The binder covers a largely helical surface on a lipoprotein from Alphaproteobacteria, where leucines and glycines lie among polar and charged side chains, with loops on either side.

The target sequence is: MARDFAALMRAKGAAAALVACLSLAACDGREESAIDNLANGANAAQVQNNLQAEARTLLEPLKPPEPGTPGGLPDDGTPLEEGAIDPDGPQGAAQLVQGYYGLLEERRFDEAQDLWNDQSAVGAEDAEAFARRFRSFSEIHANIGAPGQIEGAAGSLYVTVPVQVYGRLAANGKPWYRLRQVTLRRANDVPGSSDADRRWHIEAIGPYVPPENQDAASNVAE

The binder is a nanobody, and it starts as: EVQLQASGGGLVQAGGSLRLSCAASGSTFSILAMAWYRQSPGKERELVAKSLLRKTTYADSVKGRFTISNDAAKNTVDLQMNSLKPEDTAVYYCNALVPYGQEYGLRLFEVWGQGTQVTVSS

Co-folded model of the target and the binder:
């Protein structure tokens, strides 16, 4: 069994010698001329393709925490509604958040930045600086939770959407997960606001804060 | 689901104008962006103009001549094409970028309308 595996490794030695440095400290085989190496094995392009396929097989799978567990979205997190929705309501905000992370996943960073309130620090920053925020990640994905209730303040409407962001670090391919909370803002329907101002934009993204601690505070009052 | 209907194409002389219209229909209005693309024979489909929230983007070849605009009341996006050149001859396609959510499904996809022919004669 181990000898059969070692024989298989030796049978691929000429082809693997060009890339065996990735898997073993002693990358042997390679004293032959370039012609002899080509004659003994697959060309470099074919060997490269095989090693890339095996590397992808060895990557740790992306399994973010399940809903209702630590690091997961709340258990009653309803999937995004399909079909007719009010784009100015809570579900419209959740769909914009889905669009944002979809754009990040496709590495369409300029379009993703355009979903931010342009007066926010993130929306106003240089496009290259925005894109650099994501250089550390080779994959970006998200699960979108149920939106909260719309709240009004100072001529604006606000809603929050919980998000489980997950993906891989570019440096080592390791998975990571993080619960986040996206705050969206739009202008109220007041005179002088534009149609664009009355659409949801991302105002802030921060740590997830569960809503339920108000009941615990009232119990302490006794 | 979103469906797109493109109209307004035709034959026009160089220097003339046309207005294309793309109407979005279906039960959802959560369209993230709408755009116009064009394809000439033997060439790849290319972006002409895009509208995303308050941002508009134009191909360099049409900047200053074409204007994209939205009409939220009609759920349409229009492309006003002025100072048309023979090089603008193409089939024009409208496109919508739609966030589409299932629990573990596709998150963002493009919907395409049928093309409308624009022909600019010398």
């Amino acid at each position: 069994m181990a000898r059969d595996f070692a024989a298989l490794m030796r049978a691929k030695g000429a082809a693997a010698a060009l890339v065996a440095c990735l898997s073993l400290a002693a990358c042997d085989g390679r004293e032959e001329s370039a012609i002899d190496n080509l004659a003994n094995g697959a060309n470099a392009a074919q060997v490269q393709n095989n090693l890339q396929a095996e590397a992808r097989t060895l990557l740790e799978p992306l399994k973010p925490p399940e809903p209702g567990t630590p690091g997961g979205l709340p258990d009653d997190g309803t999937p995004l509604e399909e079909g007719a929705i009010d784009p100015d309501g809570p579900q419209g905000a959740a769909q914009l958040v889905q669009g944002y992370y979809g754009l990040l996943e496709e590495r369409r960073f300029d379009e993703a930045q355009d979903l931010w309130n342009d007066q926010s620090a993130v929306g106003a920053e240089d496009a290259e600086a925005f894109a650099r925020r994501f250089r550390s990640f080779s994959e970006i994905h998200a699960n979108i939770g149920a939106p909260g209730q719309i709240e009004g303040a100072a001529g604006s409407l606000y809603v929050t959407v919980p998000v489980q962001v997950y993906g891989r670090l570019a440096a080592n391919g390791k998975p990571w997960y993080r619960l986040r909370q996206v705050t969206l803002r739009r202008a109220n329907d007041v005179p002088g606001s534009s149609d664009a101002d009355r659409r949801w934009h991302i105002e802030a993204i921060g740590p997830y804060v569960p809503p339920e601690n108000q009941d615990a505070a009232s119990n302490v009052a006794e | 689901e979103v469906q797109l209907q493109a109209s307004g194409g035709g034959l026009v002389q160089a220097g003339g104008s046309l207005r294309l219209s793309c109407a979005a229909s279906g039960s959802t209005f959560s369209i993230l962006a709408m755009a116009w693309y064009r394809q000439s024979p033997g060439k790849e489909r290319e972006l002409v103009a895009k509208s995303l929230l308050r941002k508009t983007t134009y191909a360099d070849s049409v900047k200053g001549r074409f204007t994209i605009s939205n009409d939220a009341a009609k759920n349409t996006v229009d492309l006003q094409m002025n100072s048309l050149k023979p090089e603008d001859t193409a089939v024009y396609y409208c496109n919508a970028l739609v966030p589409y959510g299932q629990e573990y499904g596709l998150r963002l996809f493009e919907v395409w309308g049928q093309g409308t022919q624009v022909t600019v004669s010398s």

Every structure and outcome here is computed, so a change in binding is a prediction rather than a measurement. Each round makes substitutions in the working design, the best so far, and is judged against it. CDR1, CDR2 and CDR3 are the nanobody's binding loops.

What happens when the starting design receives L53→T in CDR2, with L97→Y, Y100→R and Q102→N in CDR3?

Computed binding goes down sharply, and the substitutions are dropped. Beforehand, binder L53 rests against target L115, binder Q102 hydrogen-bonds to target E82, and binder L97 and Y100 only graze the surface. Shorter side chains at 53 and 102 might fall short of their partners, but the variant cannot be placed reliably on the target, so this is conjecture.

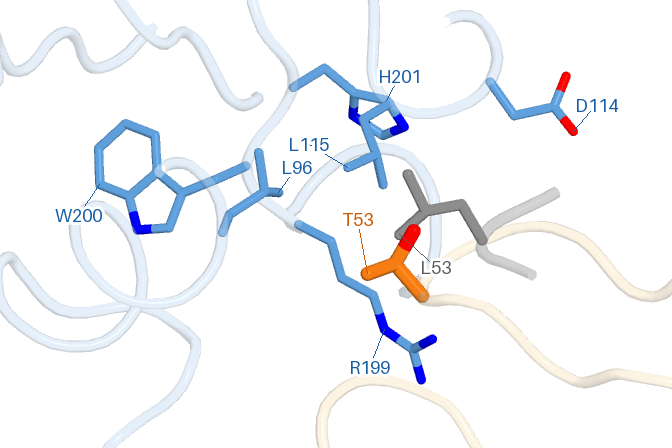
L53→T near target D114, L115 and R199, with the old side chain gray, the new one orange and target residues blue. Only one of the repeated predictions is pictured each time, with dashes for its possible hydrogen bonds; only those that persist from model to model count as bonds in the text.

How does the design respond to L52→Y and K55→Y in CDR2, plus R107→V and L108→Y in CDR3?

It ranks far worse, so the starting design stays. Binder K55 gives up the charge that pairs with target D114, and binder R107 no longer offers its side chain to the backbone of target A142. Tyrosines may also crowd the places where binder L52 meets target E111, D114 and L115, and binder L108 meets target G102 and L103. No dependable structure emerges to test these ideas.

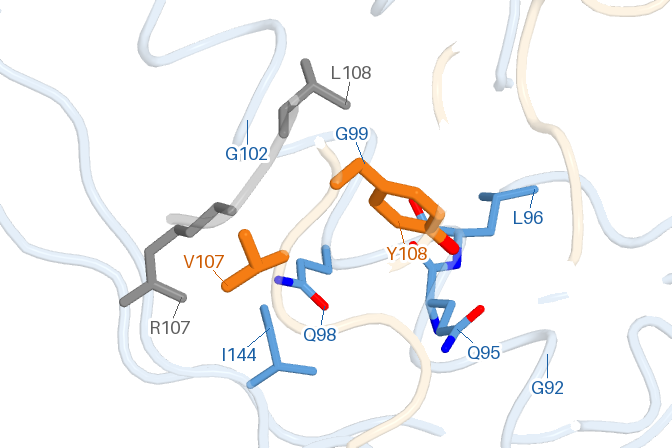
L108→Y and R107→V, laid onto the earlier design's pose, near target Q98, G99 and G102.

Do T28→N and A33→M, both in CDR1, make a difference?

Predicted affinity is about the same, and neither is kept. The binder shifts: its N28 makes a backbone hydrogen bond with target G83, its M33 reaches target E111, and its L106 settles against target Q98, Y101 and G102. Meanwhile, binder R107 loses its hydrogen bond to target A142, and binder E110 its salt bridge with target R108. Gains and losses plausibly cancel.

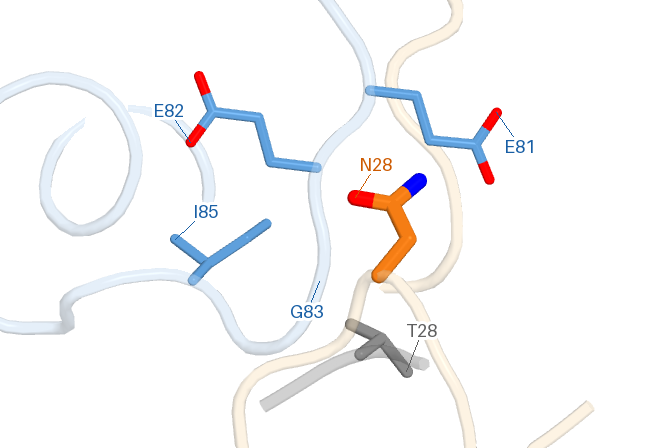
T28→N, with the old binder laid onto the new pose, near target E82, G83 and I85.

What follows from S27→L in CDR1 alongside P99→E, Y100→F and E103→V in CDR3?

The set is computed to be strongly unfavorable and is discarded. In the working design, binder S27 bonds to target A84 through the backbone, while binder Y100 and E103 hardly engage. Binder P99 lies against target Q95 and G99, where glutamate could bury an unpaired charge. With the variant's position uncertain, however, no single substitution can be blamed.

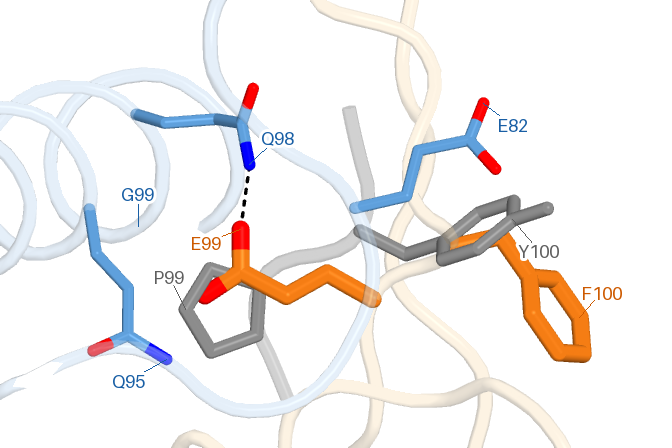
P99→E and Y100→F beside target Q95, Q98 and G99.

Where does a round of T28→N, L53→Y and L97→V rank?

It ranks far worse, leaving the working design unchanged. Binder T28 and L97 have only glancing contacts to lose, while tyrosine replaces the leucine lying on target L115. The larger ring may not fit the loop as it stands, but there is no trustworthy model of this complex.

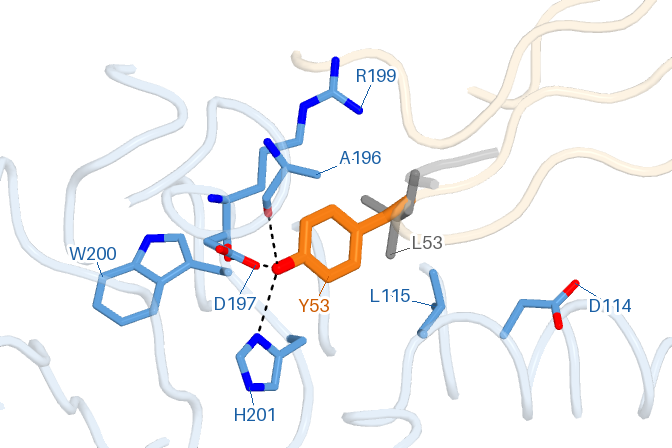
L53→Y among target D114, L115, R199 and H201.

What if L97→V is paired with Q102→V?

Predicted affinity is much lower, no convincing bound arrangement appears, and the pair is set aside. Valine cannot reproduce binder Q102's hydrogen bond to target E82. Binder L97 merely brushes target L103, R108 and E111, so it might matter more as a support for CDR3. The contacts alone do not explain so large a drop.

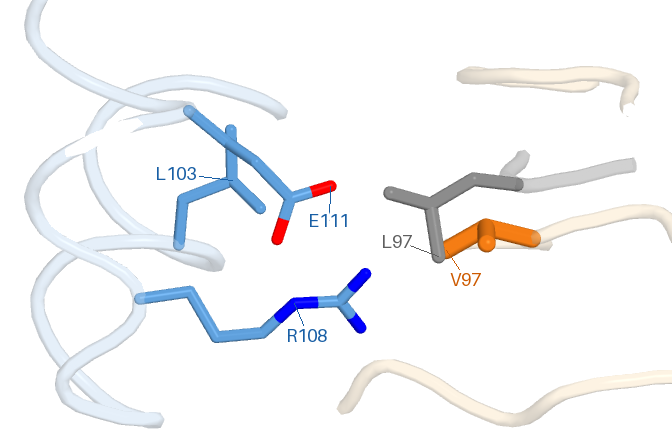
L97→V near target L103, R108 and E111.

How do L32→Y, L53→T, Q102→N and E103→Y, spread over all three loops, fare together?

They are predicted to weaken binding greatly and are not adopted. Binder L32 sits on a nonpolar patch formed by target G99, L103 and L115. Tyrosine could be too bulky there, while threonine at binder position 53 offers target L115 less hydrophobic surface. Both are inferences from the starting structure, since the variant's placement is unresolved.

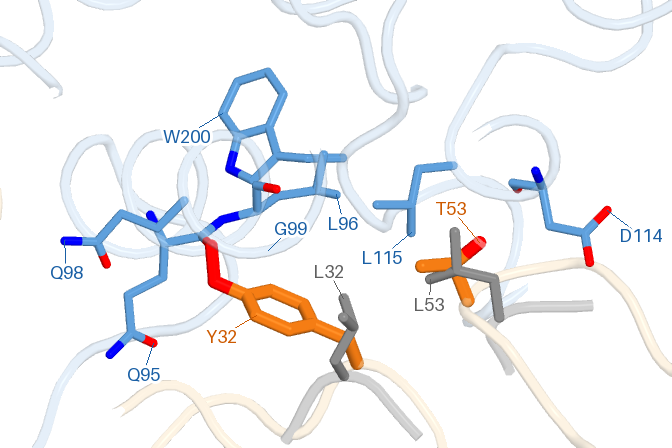
L32→Y and L53→T near target L96, G99, D114 and L115.

What is the effect of S30→Q in CDR1 with L52→G in CDR2?

Computed binding goes up markedly, and this becomes the working design. Binder S30 touches target I85 and hydrogen-bonds to target Q95. The longer glutamine stays against Q95, adds contact with target L96, and hydrogen-bonds to target R199 and the backbone of target P87 and G92.

Glycine at binder position 52 surrenders leucine's packing, yet may let CDR2 sit closer. The backbone of binder L53 now bonds to target D114, and that of binder I31 to target R199. These gains appear to outweigh the loss of binder K55's salt bridge and binder R107's hydrogen bond, though credit cannot be divided between the substitutions.

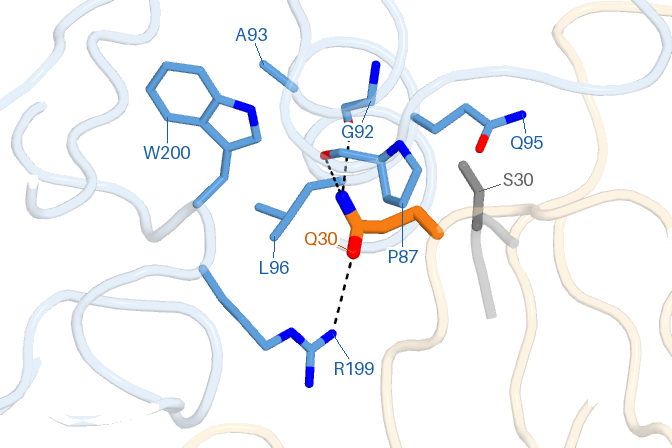
S30→Q among target P87, G92, Q95 and R199.

From this design, what comes of L32→I in CDR1 with G101→Y, L108→I and E110→F in CDR3?

Predicted affinity is far lower, and none carries forward. Binder L32 covers target G99 and L115, and binder L108 covers target G99, G102 and L103. Isoleucine branches nearer the backbone and may fit these helical surfaces poorly. Phenylalanine cannot keep binder E110's salt bridge to target R108, and tyrosine adds bulk where binder G101 skims target Q98. The modelled complex is too uncertain to separate these causes.

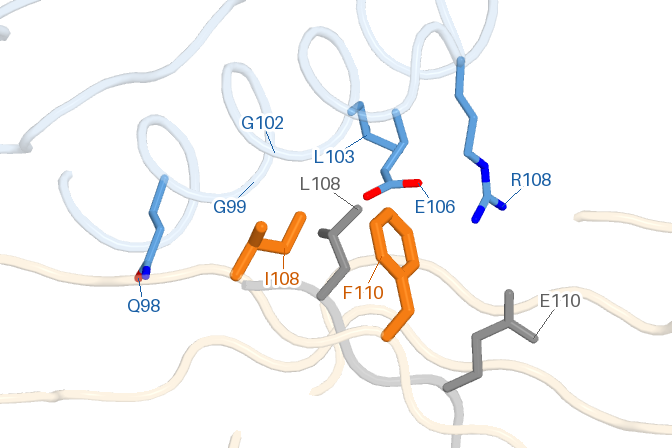
L108→I and E110→F beside target G102, L103 and R108.

Does anything change with T28→L and L53→R?

Computed binding holds roughly steady, so the working design stands. Binder L28 retains the backbone bond to target I85 and adds contact with target P87. Binder R53 keeps the backbone bond to target D114 and reaches the backbone of target W200. However, it loses leucine's contacts with target L115 and H201 and brings positive charge near target R199, which may offset the gains.

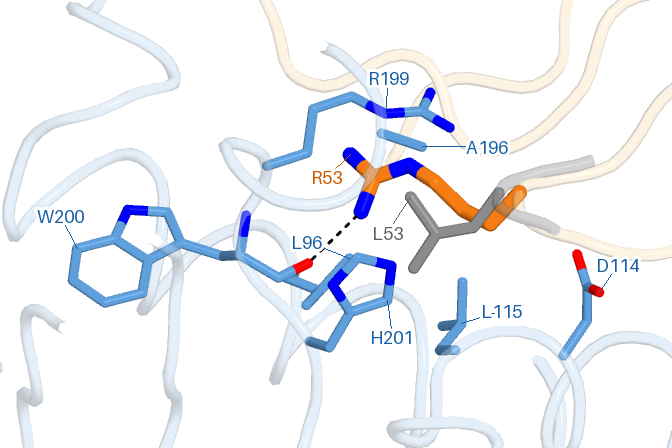
L53→R near target D114, R199 and W200.

What about L53→Y combined with Q102→V, E103→G and L106→G in CDR3?

This combination is computed to be favorable, and all four enter the working design. Binder Y53 preserves leucine's contacts, extends to target L96 and hydrogen-bonds to the backbone of target W200. The three CDR3 positions have little contact beforehand. Now binder V102 leans on target E82, binder G103 forms a backbone bond with target L80, and binder G106 grazes target Q98.

L53→Y and Q102→V each also appear in an earlier round that ranks far worse. Both of those rounds include L97→V and lack binder Q30 and G52, which suggests that context matters.

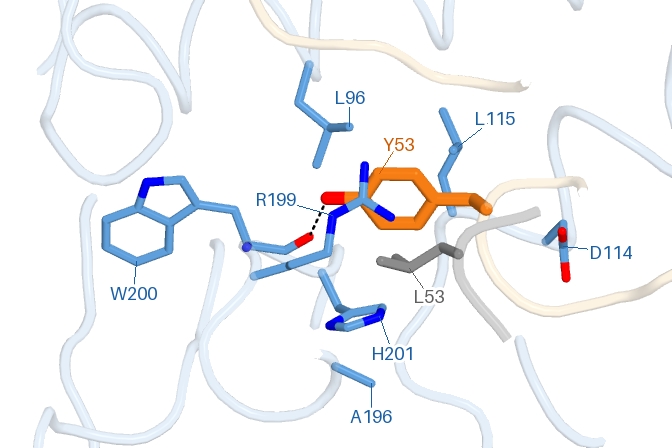
L53→Y among target L96, L115, R199, W200 and H201.

How do T28→N, K55→T and P99→V, one in each loop, affect the design?

They are predicted to strengthen binding and are carried forward. Where binder T28 has a backbone bond to target I85, asparagine bonds to the backbone of target G83, A84 and I85. Binder T55 adds a side-chain hydrogen bond to target D114, a natural partner for a hydroxyl. Binder V99 extends proline's contact with target Q95 to Q98 and G99, and its backbone bonds to Q95, perhaps using the amide hydrogen that proline lacks. The group prevails despite some losses, including binder Y104's contacts with target P67 and L73.

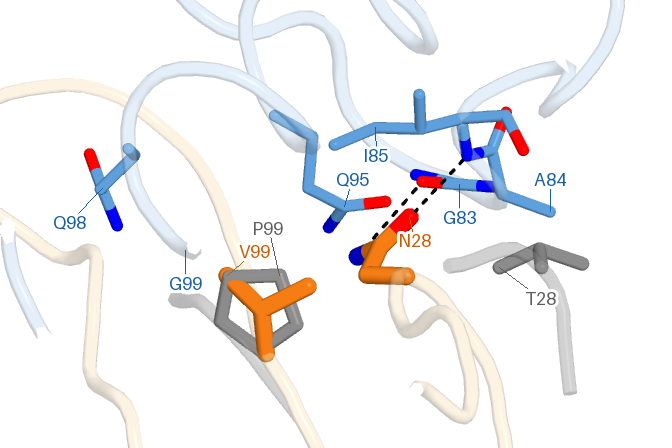
T28→N and P99→V near target G83, A84, I85 and Q95.

What results from N28→S, G52→R, V99→I and G101→R?

Computed binding goes down steeply, and the working design is retained. Binder S28 loses asparagine's bonds to target A84 and I85, binder I99 lets go of target Q95, and binder R101 bonds to target Q98 instead of Q95. Binder R52 gains a salt bridge with target D114, yet the backbone bonds from binder Y53 and R54 to that aspartate disappear, as does binder I31's bond to target R199. Bulk at position 52 may push the loop away, though this round does not isolate it.

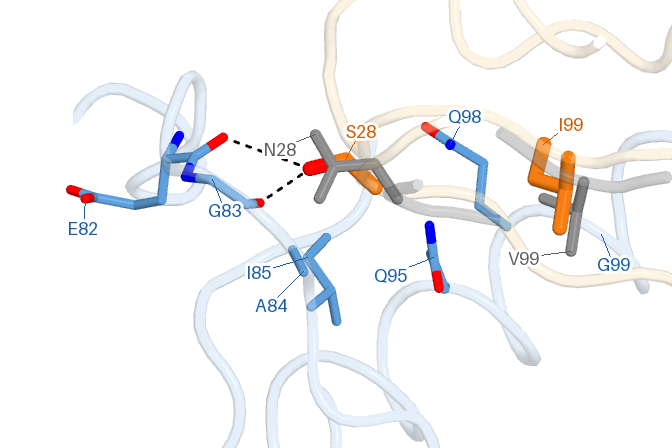
N28→S and V99→I beside target G83, I85, Q95 and Q98.

How does the design rank with Y53→F and T55→S in CDR2?

It ranks about level, and the substitutions are not kept. Binder F53 retains the ring's packing but cannot hydrogen-bond to target W200. Binder S55 still bonds to target D114, with less packing, while binder R54 loses its salt bridge there. The tyrosine hydroxyl and threonine methyl therefore seem dispensable.

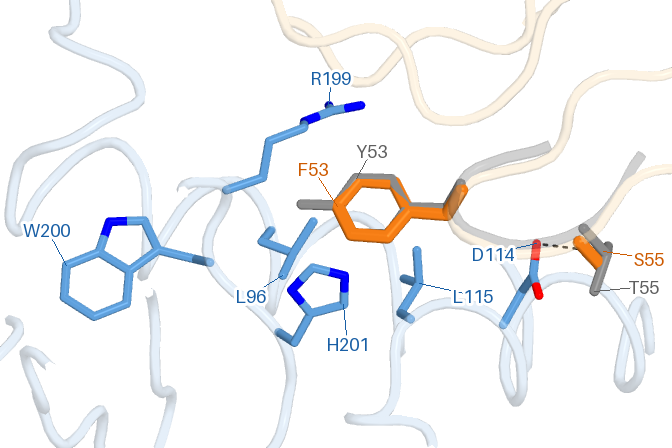
Y53→F and T55→S near target D114, L115 and W200.

The best design overall carries T28→N, S30→Q, L52→G, L53→Y, K55→T, P99→V, Q102→V, E103→G and L106→G. Its predicted affinity is far higher than the starting design's, and its interface is modelled with confidence.

Its sequence is: EVQLQASGGGLVQAGGSLRLSCAASGSNFQILAMAWYRQSPGKERELVAKSGYRTTTYADSVKGRFTISNDAAKNTVDLQMNSLKPEDTAVYYCNALVVYGVGYGGRLFEVWGQGTQVTVSS

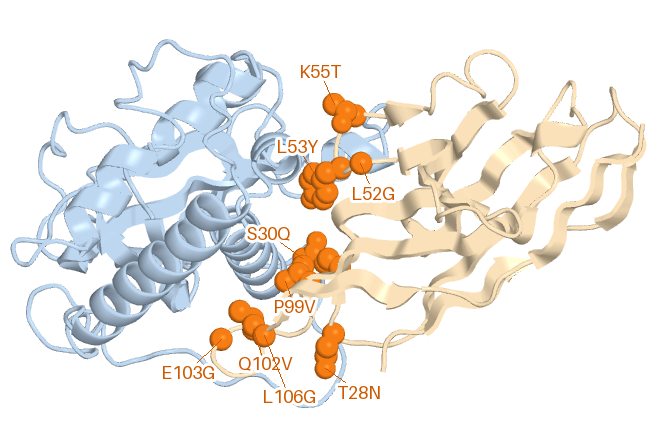
The whole final complex, with the target pale blue, the binder pale orange and side chains that differ from the start as orange spheres.

On this target, the predictions favor loops that lie close enough for their backbones to hydrogen-bond to target Q95, D114 and R199. Because substitutions come in groups, individual preferences remain inferences. In CDR1, they point to amide side chains at binder positions 28 and 30, which reach exposed target backbone. In CDR2, they point to glycine at 52, an aromatic ring at 53 (where leucine and arginine are also tolerated) and a small hydroxyl side chain at 55. In CDR3, they favor valines at 99 and 102, accompanied by glycines at 103 and 106.

The best-ranked design also preserves binder L32, L97 and L108, along with salt bridges from binder K50 to target E111 and from binder E110 to target R108. The predictions discourage combinations that replace those leucines, put bulk at binder position 52 or place a negative charge at binder position 99. They also suggest that a new salt bridge is a poor trade here if it costs the backbone hydrogen bonds around it.